The binder, an antibody Fv, covers a surface of the minor tail protein where helices lie beside strands. The helices offer acidic side chains around a hydrophobic patch, while the strands present histidines, an arginine and small polar residues.

Target sequence: MSFEEVENARMIRTEHGHTPEPEFDQTWPDLVKLRWSAALIRDQTGLSVTVHEANYSIGGVQQTGCYSVHLRYGATSSASGPHSYDSAWTYLNGIRAGAQAVQNQ

Starting binder: VH: EVQLVQSGAEVKKPGESLKISCKGSGYISNYQVWGWVRQMPGKGLEWMGMIFTGNSETYYSEKFKVQVTISADKSISTAYLQWSSLKASDTAMYYCARFSRLLERVLAYWGQGTLVTVSS VL: DIVMTQTPLSLSVTPGQPASISCRSSQSLLEGQYVNWLHWYLQKPGQSPQLLIYEASNRASGVPDRFSGSGSGTDFTLKISRVEAEDVGVYYCMQNLNVPFTFGQGTKVEIK

The two are predicted to dock like this:
Amino acid sequence: MSFEEVENARMIRTEHGHTPEPEFDQTWPDLVKLRWSAALIRDQTGLSVTVHEANYSIGGVQQTGCYSVHLRYGATSSASGPHSYDSAWTYLNGIRAGAQAVQNQ
Amino acid sequence: EVQLVQSGAEVKKPGESLKISCKGSGYISNYQVWGWVRQMPGKGLEWMGMIFTGNSETYYSEKFKVQVTISADKSISTAYLQWSSLKASDTAMYYCARFSRLLERVLAYWGQGTLVTVSS
Amino acid sequence: DIVMTQTPLSLSVTPGQPASISCRSSQSLLEGQYVNWLHWYLQKPGQSPQLLIYEASNRASGVPDRFSGSGSGTDFTLKISRVEAEDVGVYYCMQNLNVPFTFGQGTKVEIK
């Protein structure tokens, strides 16, 4: 299931033309779950955060289930990875917590 | 499904002002990114600029920077493209586009286009 | 600005035959060794552009698997394994690594 399919399914279920804030679904593919967290960060903080597959090879063996997290502020960007799912999730939560702490000051 | 509905076709004279709109249906979030794309008759696509409503920043292609104003009203999920003084060379199709909420930076949703004709 | 160069600018294809479109960027679109900020759009006659492929190789929702994207860095390819009548239109590559975002010139695909 692609992220567009998840997004569109939520909208179709809304009868009144307003999309409710989508609820997290543990059964979503890992990339969709990570992108959900990035979308919440963007919604809550305004930071441009994106998540992408970051698979790589070691000795000809493909390493899958890896992710990079990209942060853009102004004209500059940074990339962090490769991350496992759990590492990416934790990293995203750290970005959100840091941004919220700055906003509360 | 996300839909972008643009205001109707316009026929204008040189020197007149114009503001066209693009209204999104779907989710309401602080993070709305709207882009505008021009297509001159028989020509390709040209990115004009975009607005990030989450931090209120706008970005323009240098070609359009002084020619148009891009704005948005987040409360009604609407983006605008505005000219203070139209020229005949502004005759084109204008598309709005919006990033996917889950896949940022990709112009995933497109409006139907607004044809602007500027002639004497 | 990042210049996007498409080849060919026009294709005339017999139905059922493959088609291939090349896009070259004036600088690398690869960020963080993993993400190519290169996307493909199709504009069918009389329609708005629609996203086909994002991040070089991922098909957008509802895009048939006869469409595939490949490439990295500065050289990218869109392939249609078996062209159908509904595939006619103008194909654009687009980069969103840097502002201003830029499109290629477009490749018009027609049926013979």

Every structure and outcome here is a model's prediction, not a laboratory measurement. Numbering is sequential along each chain. Binder residues are marked VH or VL, and unmarked residues belong to the target. Each mutant is compared with the baseline, the best design so far, and only improvements are carried forward.

## Mutant 1: VH 30 and 104

VH asparagine 30 to aspartate is paired with VH glutamate 104 to arginine. The asparagine has no consistent partner; the glutamate forms a salt bridge with Arg42, hydrogen-bonds to Ser48 and touches Thr50. Predicted affinity declines from the baseline. No reliable pose emerges, but reversing the charge beside Arg42 is a plausible cause.

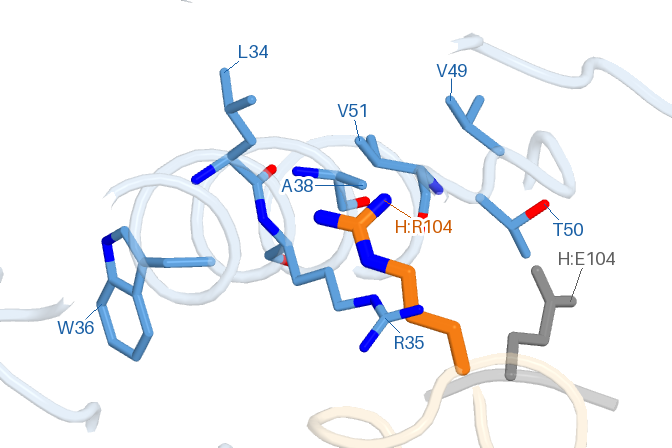
VH glutamate 104 to arginine, overlaid on the earlier pose, with the old side chain gray, the new one orange, and target residues including Arg35, Trp36 and Thr50 blue. Throughout, dashed lines are the polar contacts of just the one model drawn; the discussion ignores those that don't recur across predictions.

## Mutant 2: VH 31 and VL 35

VH tyrosine 31 to asparagine accompanies VL valine 35 to threonine. The tyrosine rests against Arg42 and Asp43, the valine against His52 and His70. Frankly, this mutant looks like a step backward in the model. Its placement is uncertain, and neither mutation can be singled out.

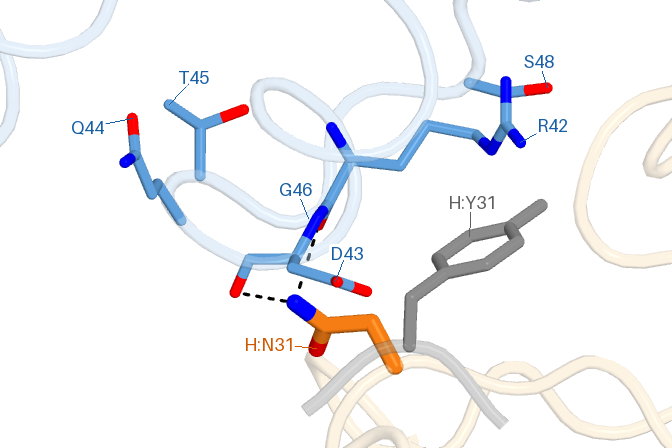
VH tyrosine 31 to asparagine, shown with Arg42, Asp43 and Gly46.

## Mutant 3: VH 31 and VL 61

VH tyrosine 31 to aspartate removes the same ring, while VL serine 61 to arginine replaces a framework contact with Glu4. With these mutations, the complex is expected to be less stable. The new contacts are unresolved, although an aspartate near Asp43 could be repelled.

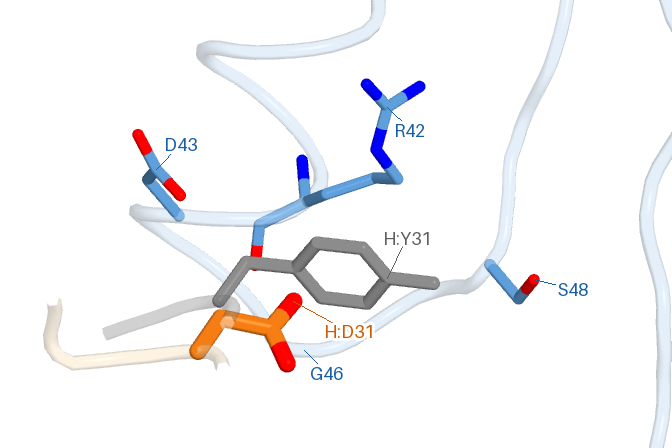
VH tyrosine 31 to aspartate, shown with Arg42, Asp43 and Ser48.

## Mutant 4: VL 34

VL tyrosine 34 to leucine replaces a ring lying against Ala54 and Ser68. The predicted consequence for complex formation is a loss. The model cannot place this mutant securely; a flat ring may cover these small residues better than a branched chain does.

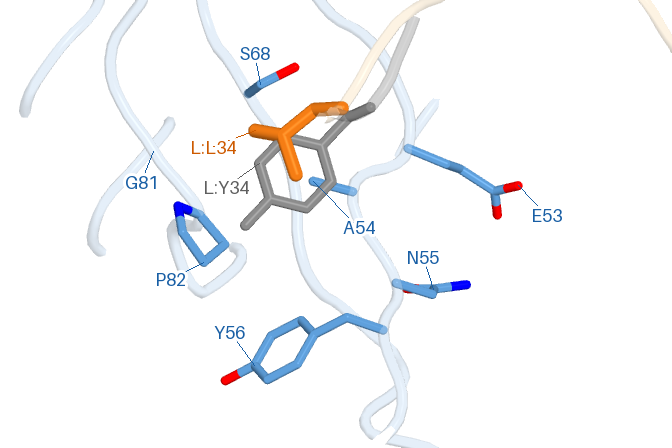
VL tyrosine 34 to leucine, shown with Ala54, Ser68 and Gly81.

## Mutant 5: VH 102 and 105

VH leucine 102 to tyrosine joins VH arginine 105 to lysine in CDR-H3. The leucine nestles among Phe3, Arg35 and Trp36, and the arginine lies against Arg72. Modelled binding is impaired. No dependable structure results; tyrosine might crowd the hydrophobic patch, but the lysine could also contribute.

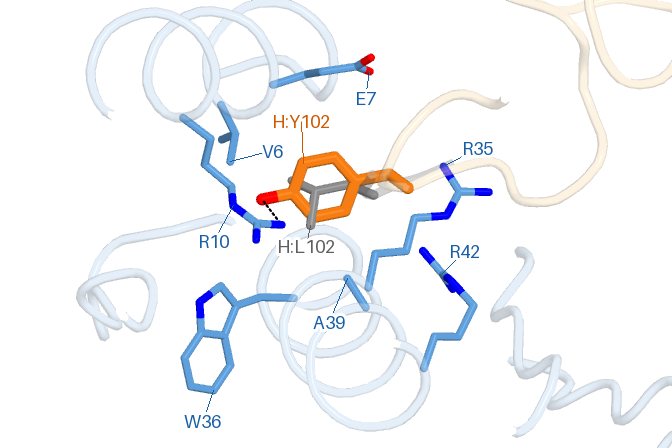
VH leucine 102 to tyrosine, shown with Val6, Arg35 and Trp36.

## Mutant 6: VH 26

VH glycine 26 to threonine adds a side chain where CDR-H1 grazes Met11. Predicted affinity shows no real departure from the baseline. The threonine only brushes Thr14, suggesting a peripheral position, although VH Glu104 loses its hydrogen bond to Ser48 and VL Tyr54 leaves Phe3.

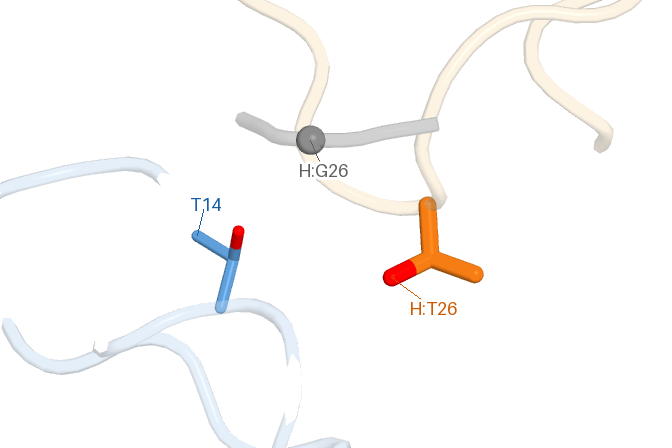
VH glycine 26 to threonine, shown with Thr14, the earlier binder overlaid on the new pose.

## Mutant 7: VH 103

VH leucine 103 to phenylalanine enlarges a side chain touching Phe3 and Arg35. The mutant looks like a wash in the prediction. The ring keeps both partners and reaches His52, but VL Tyr54 loses Phe3 and VL Glu55 loses its salt bridge to Arg35. These changes may cancel.

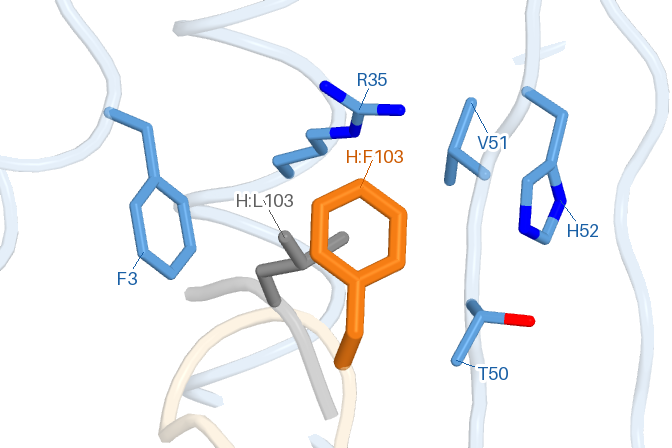
VH leucine 103 to phenylalanine, shown with Phe3, Arg35 and His52.

## Mutant 8: VL 35

VL valine 35 to glutamine alters the CDR-L1 contact with His52 and His70. If the binder acquires this mutation, the complex is predicted to be less stable. No trustworthy pose is available, but the histidines may favor a compact, nonpolar neighbor.

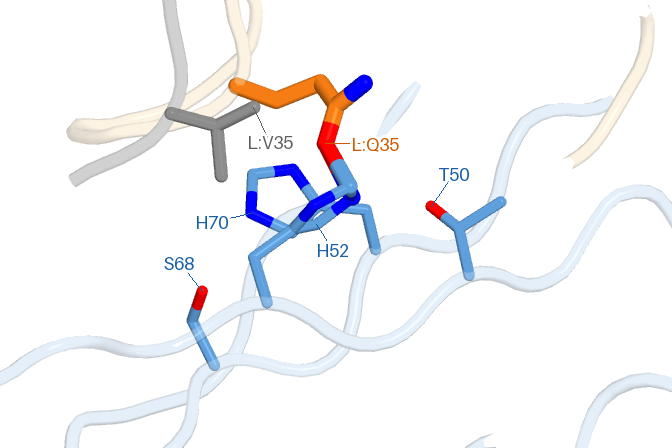
VL valine 35 to glutamine, shown with His52 and His70.

## Mutant 9: VH 101

VH arginine 101 to phenylalanine replaces a residue that forms a salt bridge with Asp43, contacts Glu7 and Ala39, and hydrogen-bonds through its backbone to Glu7 and Arg42. The computed consequence for complex formation is a gain, and this mutant becomes the baseline.

The phenylalanine gives up the salt bridge but keeps the other contacts and adds Arg10 and Trp36. Meanwhile, the backbones of VH Asn30 and VH Tyr31 bond to Asp43. The ring probably suits the nonpolar surface around Trp36, while CDR-H1 compensates the acid for its lost partner.

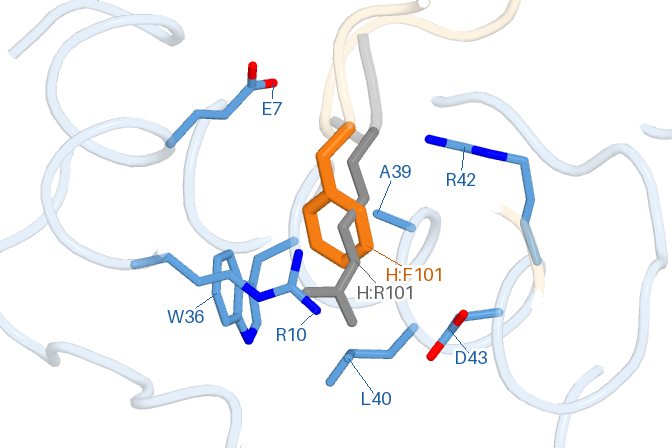
VH arginine 101 to phenylalanine, shown with Glu7, Arg10, Trp36, Ala39 and Asp43.

## Mutant 10: VH 103

VH leucine 103 to tyrosine revisits the contact with Phe3 and Arg35. Predicted binding is severely impaired, with no convincing pose. Since phenylalanine is tolerated, burying a hydroxyl may be the difficulty, though the neighboring VH Phe101 is also new since that comparison.

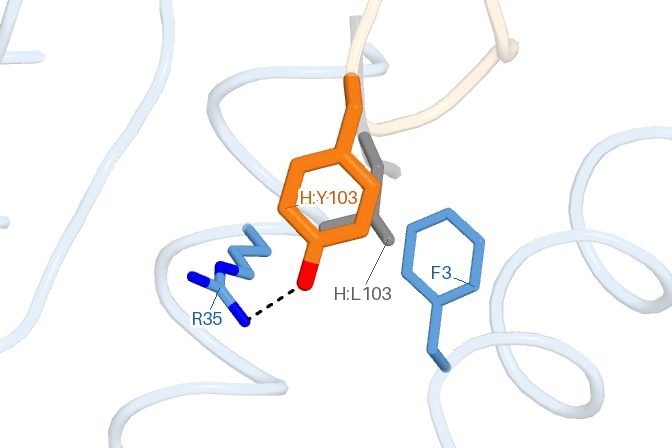
VH leucine 103 to tyrosine, shown with Phe3 and Arg35.

## Mutant 11: VH 54

VH glycine 54 to phenylalanine places a ring at a CDR-H2 position lacking any regular contact. Predicted affinity stays near the baseline. The ring reaches Gln44, Thr45 and Gly46, while VL Trp37 leaves Thr50. Covering this largely polar stretch apparently brings little net benefit.

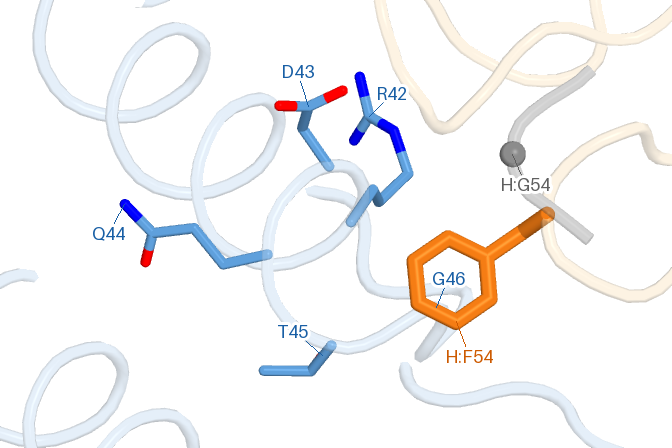
VH glycine 54 to phenylalanine, shown with Gln44, Thr45 and Gly46.

## Mutant 12: VH 31

VH tyrosine 31 to glutamine replaces a residue that now touches Arg42, Asp43 and Gly46, with a backbone hydrogen bond to Asp43. In the model this looks like an improvement, and it becomes the baseline.

Glutamine retains only the Asp43 interactions. Elsewhere, VL Ser61 bonds to Ser2 and VH Tyr109 loses packing against Glu7. These contacts do not readily explain the gain. The asparagine and aspartate mutants carry second mutations on an older baseline, so they never establish that the ring is needed.

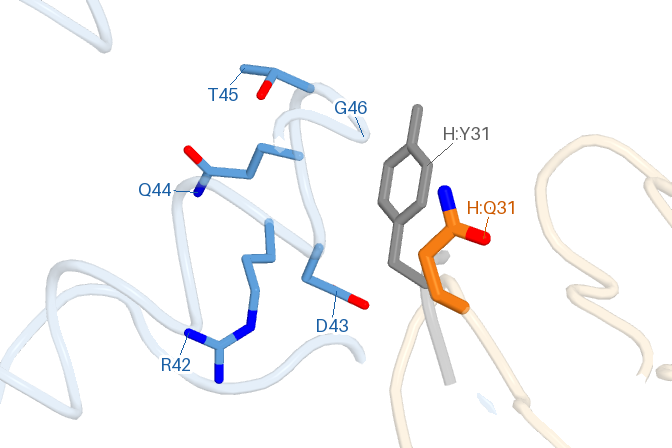
VH tyrosine 31 to glutamine, shown with Arg42, Asp43 and Gly46.

## Mutant 13: VH 28

VH isoleucine 28 to threonine changes a residue that skims Met11 and Thr14. With this mutation, the complex is expected to be about as stable as before. Threonine keeps a faint contact with Thr14, and VH Tyr109 gains one with Glu4. The isoleucine probably contributes little.

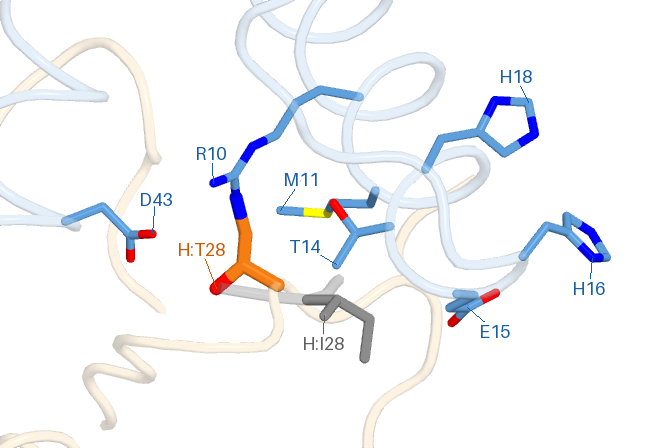
VH isoleucine 28 to threonine, shown with Met11 and Thr14.

## Mutant 14: VH 105

VH arginine 105 to asparagine removes a side chain that hydrogen-bonds to Ser48 and lies against the similarly charged Arg72. The predicted effect on complex formation is a loss. Asparagine scarcely reaches Thr50 and His52 and, among other shifts, VH Glu104 loses its Ser48 bond. Arginines can stack despite their charge, so reach and packing may outweigh repulsion here.

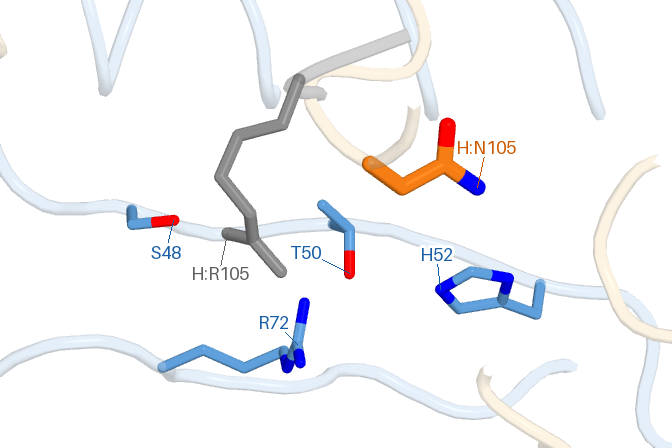
VH arginine 105 to asparagine, shown with Ser48, Thr50, His52 and Arg72.

## Mutant 15: VH 30 and VL 96

VH asparagine 30 to arginine is combined with VL asparagine 96 to threonine. The VH asparagine touches Asp43, bonding through both backbone and side chain; the VL asparagine has no persistent contact. Predicted binding is improved, and both mutations are kept.

VH Arg30 retains the backbone bond and also bonds to the backbone of Asp43, without a salt bridge. VL Thr96 finds no steady partner. Elsewhere, VH Val2 bonds to Asn8, VL Tyr34 gains His70 and Ala79, and VL Ser61 loses its Ser2 bond. The interface may settle more favorably overall, but neither mutation can be credited alone.

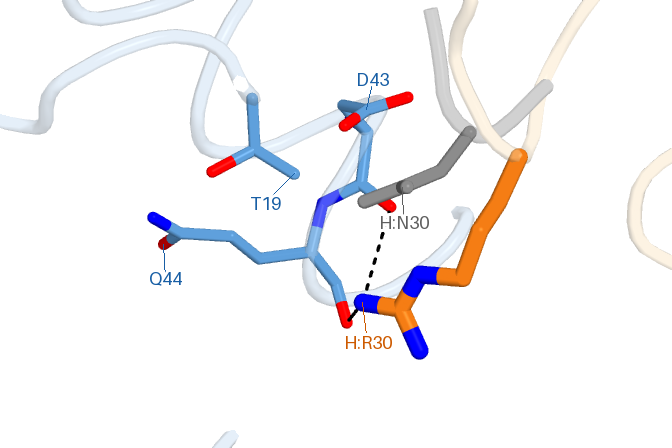
VH asparagine 30 to arginine, shown with Thr19, Asp43 and Gln44.

## The resulting design

Mutant 15 is the best overall, carrying VH Arg30, VH Gln31, VH Phe101 and VL Thr96. It is predicted to bind far better than the starting binder, with moderate confidence in the interface.

Final binder: VH: EVQLVQSGAEVKKPGESLKISCKGSGYISRQQVWGWVRQMPGKGLEWMGMIFTGNSETYYSEKFKVQVTISADKSISTAYLQWSSLKASDTAMYYCARFSFLLERVLAYWGQGTLVTVSS VL: DIVMTQTPLSLSVTPGQPASISCRSSQSLLEGQYVNWLHWYLQKPGQSPQLLIYEASNRASGVPDRFSGSGSGTDFTLKISRVEAEDVGVYYCMQTLNVPFTFGQGTKVEIK

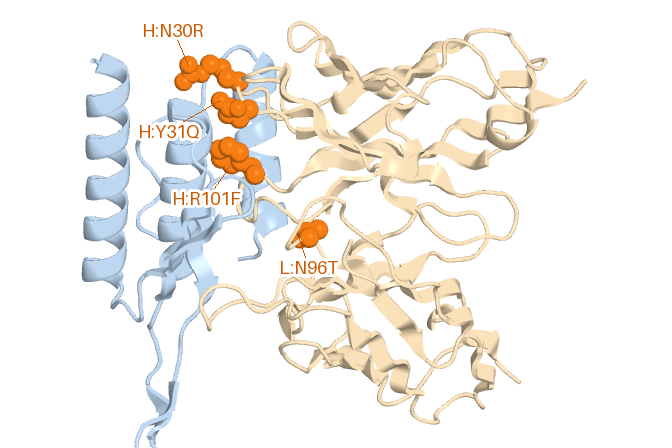
The final complex, with the target pale blue, the binder pale orange, and side chains that differ from the start as orange spheres.

## What the target favors

On the helices, the predictions favor hydrophobic CDR-H3 side chains: phenylalanine at VH 101 against Trp36 and Ala39, and leucines at VH 102 and 103 against Phe3 and Arg35. The neighboring acids take hydrogen bonds, Glu7 from CDR-H3 and Asp43 from VH 29 to 31, often through the backbone. Glutamine is preferred to tyrosine at VH 31.

Around the strands, the models favor tyrosine at VL 34, compact valine at VL 35 and long arginine at VH 105. They argue against leucine at VL 34, glutamine at VL 35, asparagine at VH 105 and especially tyrosine at VH 103. Paired mutations suggest, less firmly, keeping VH Glu104 acidic and avoiding tyrosine at VH 102.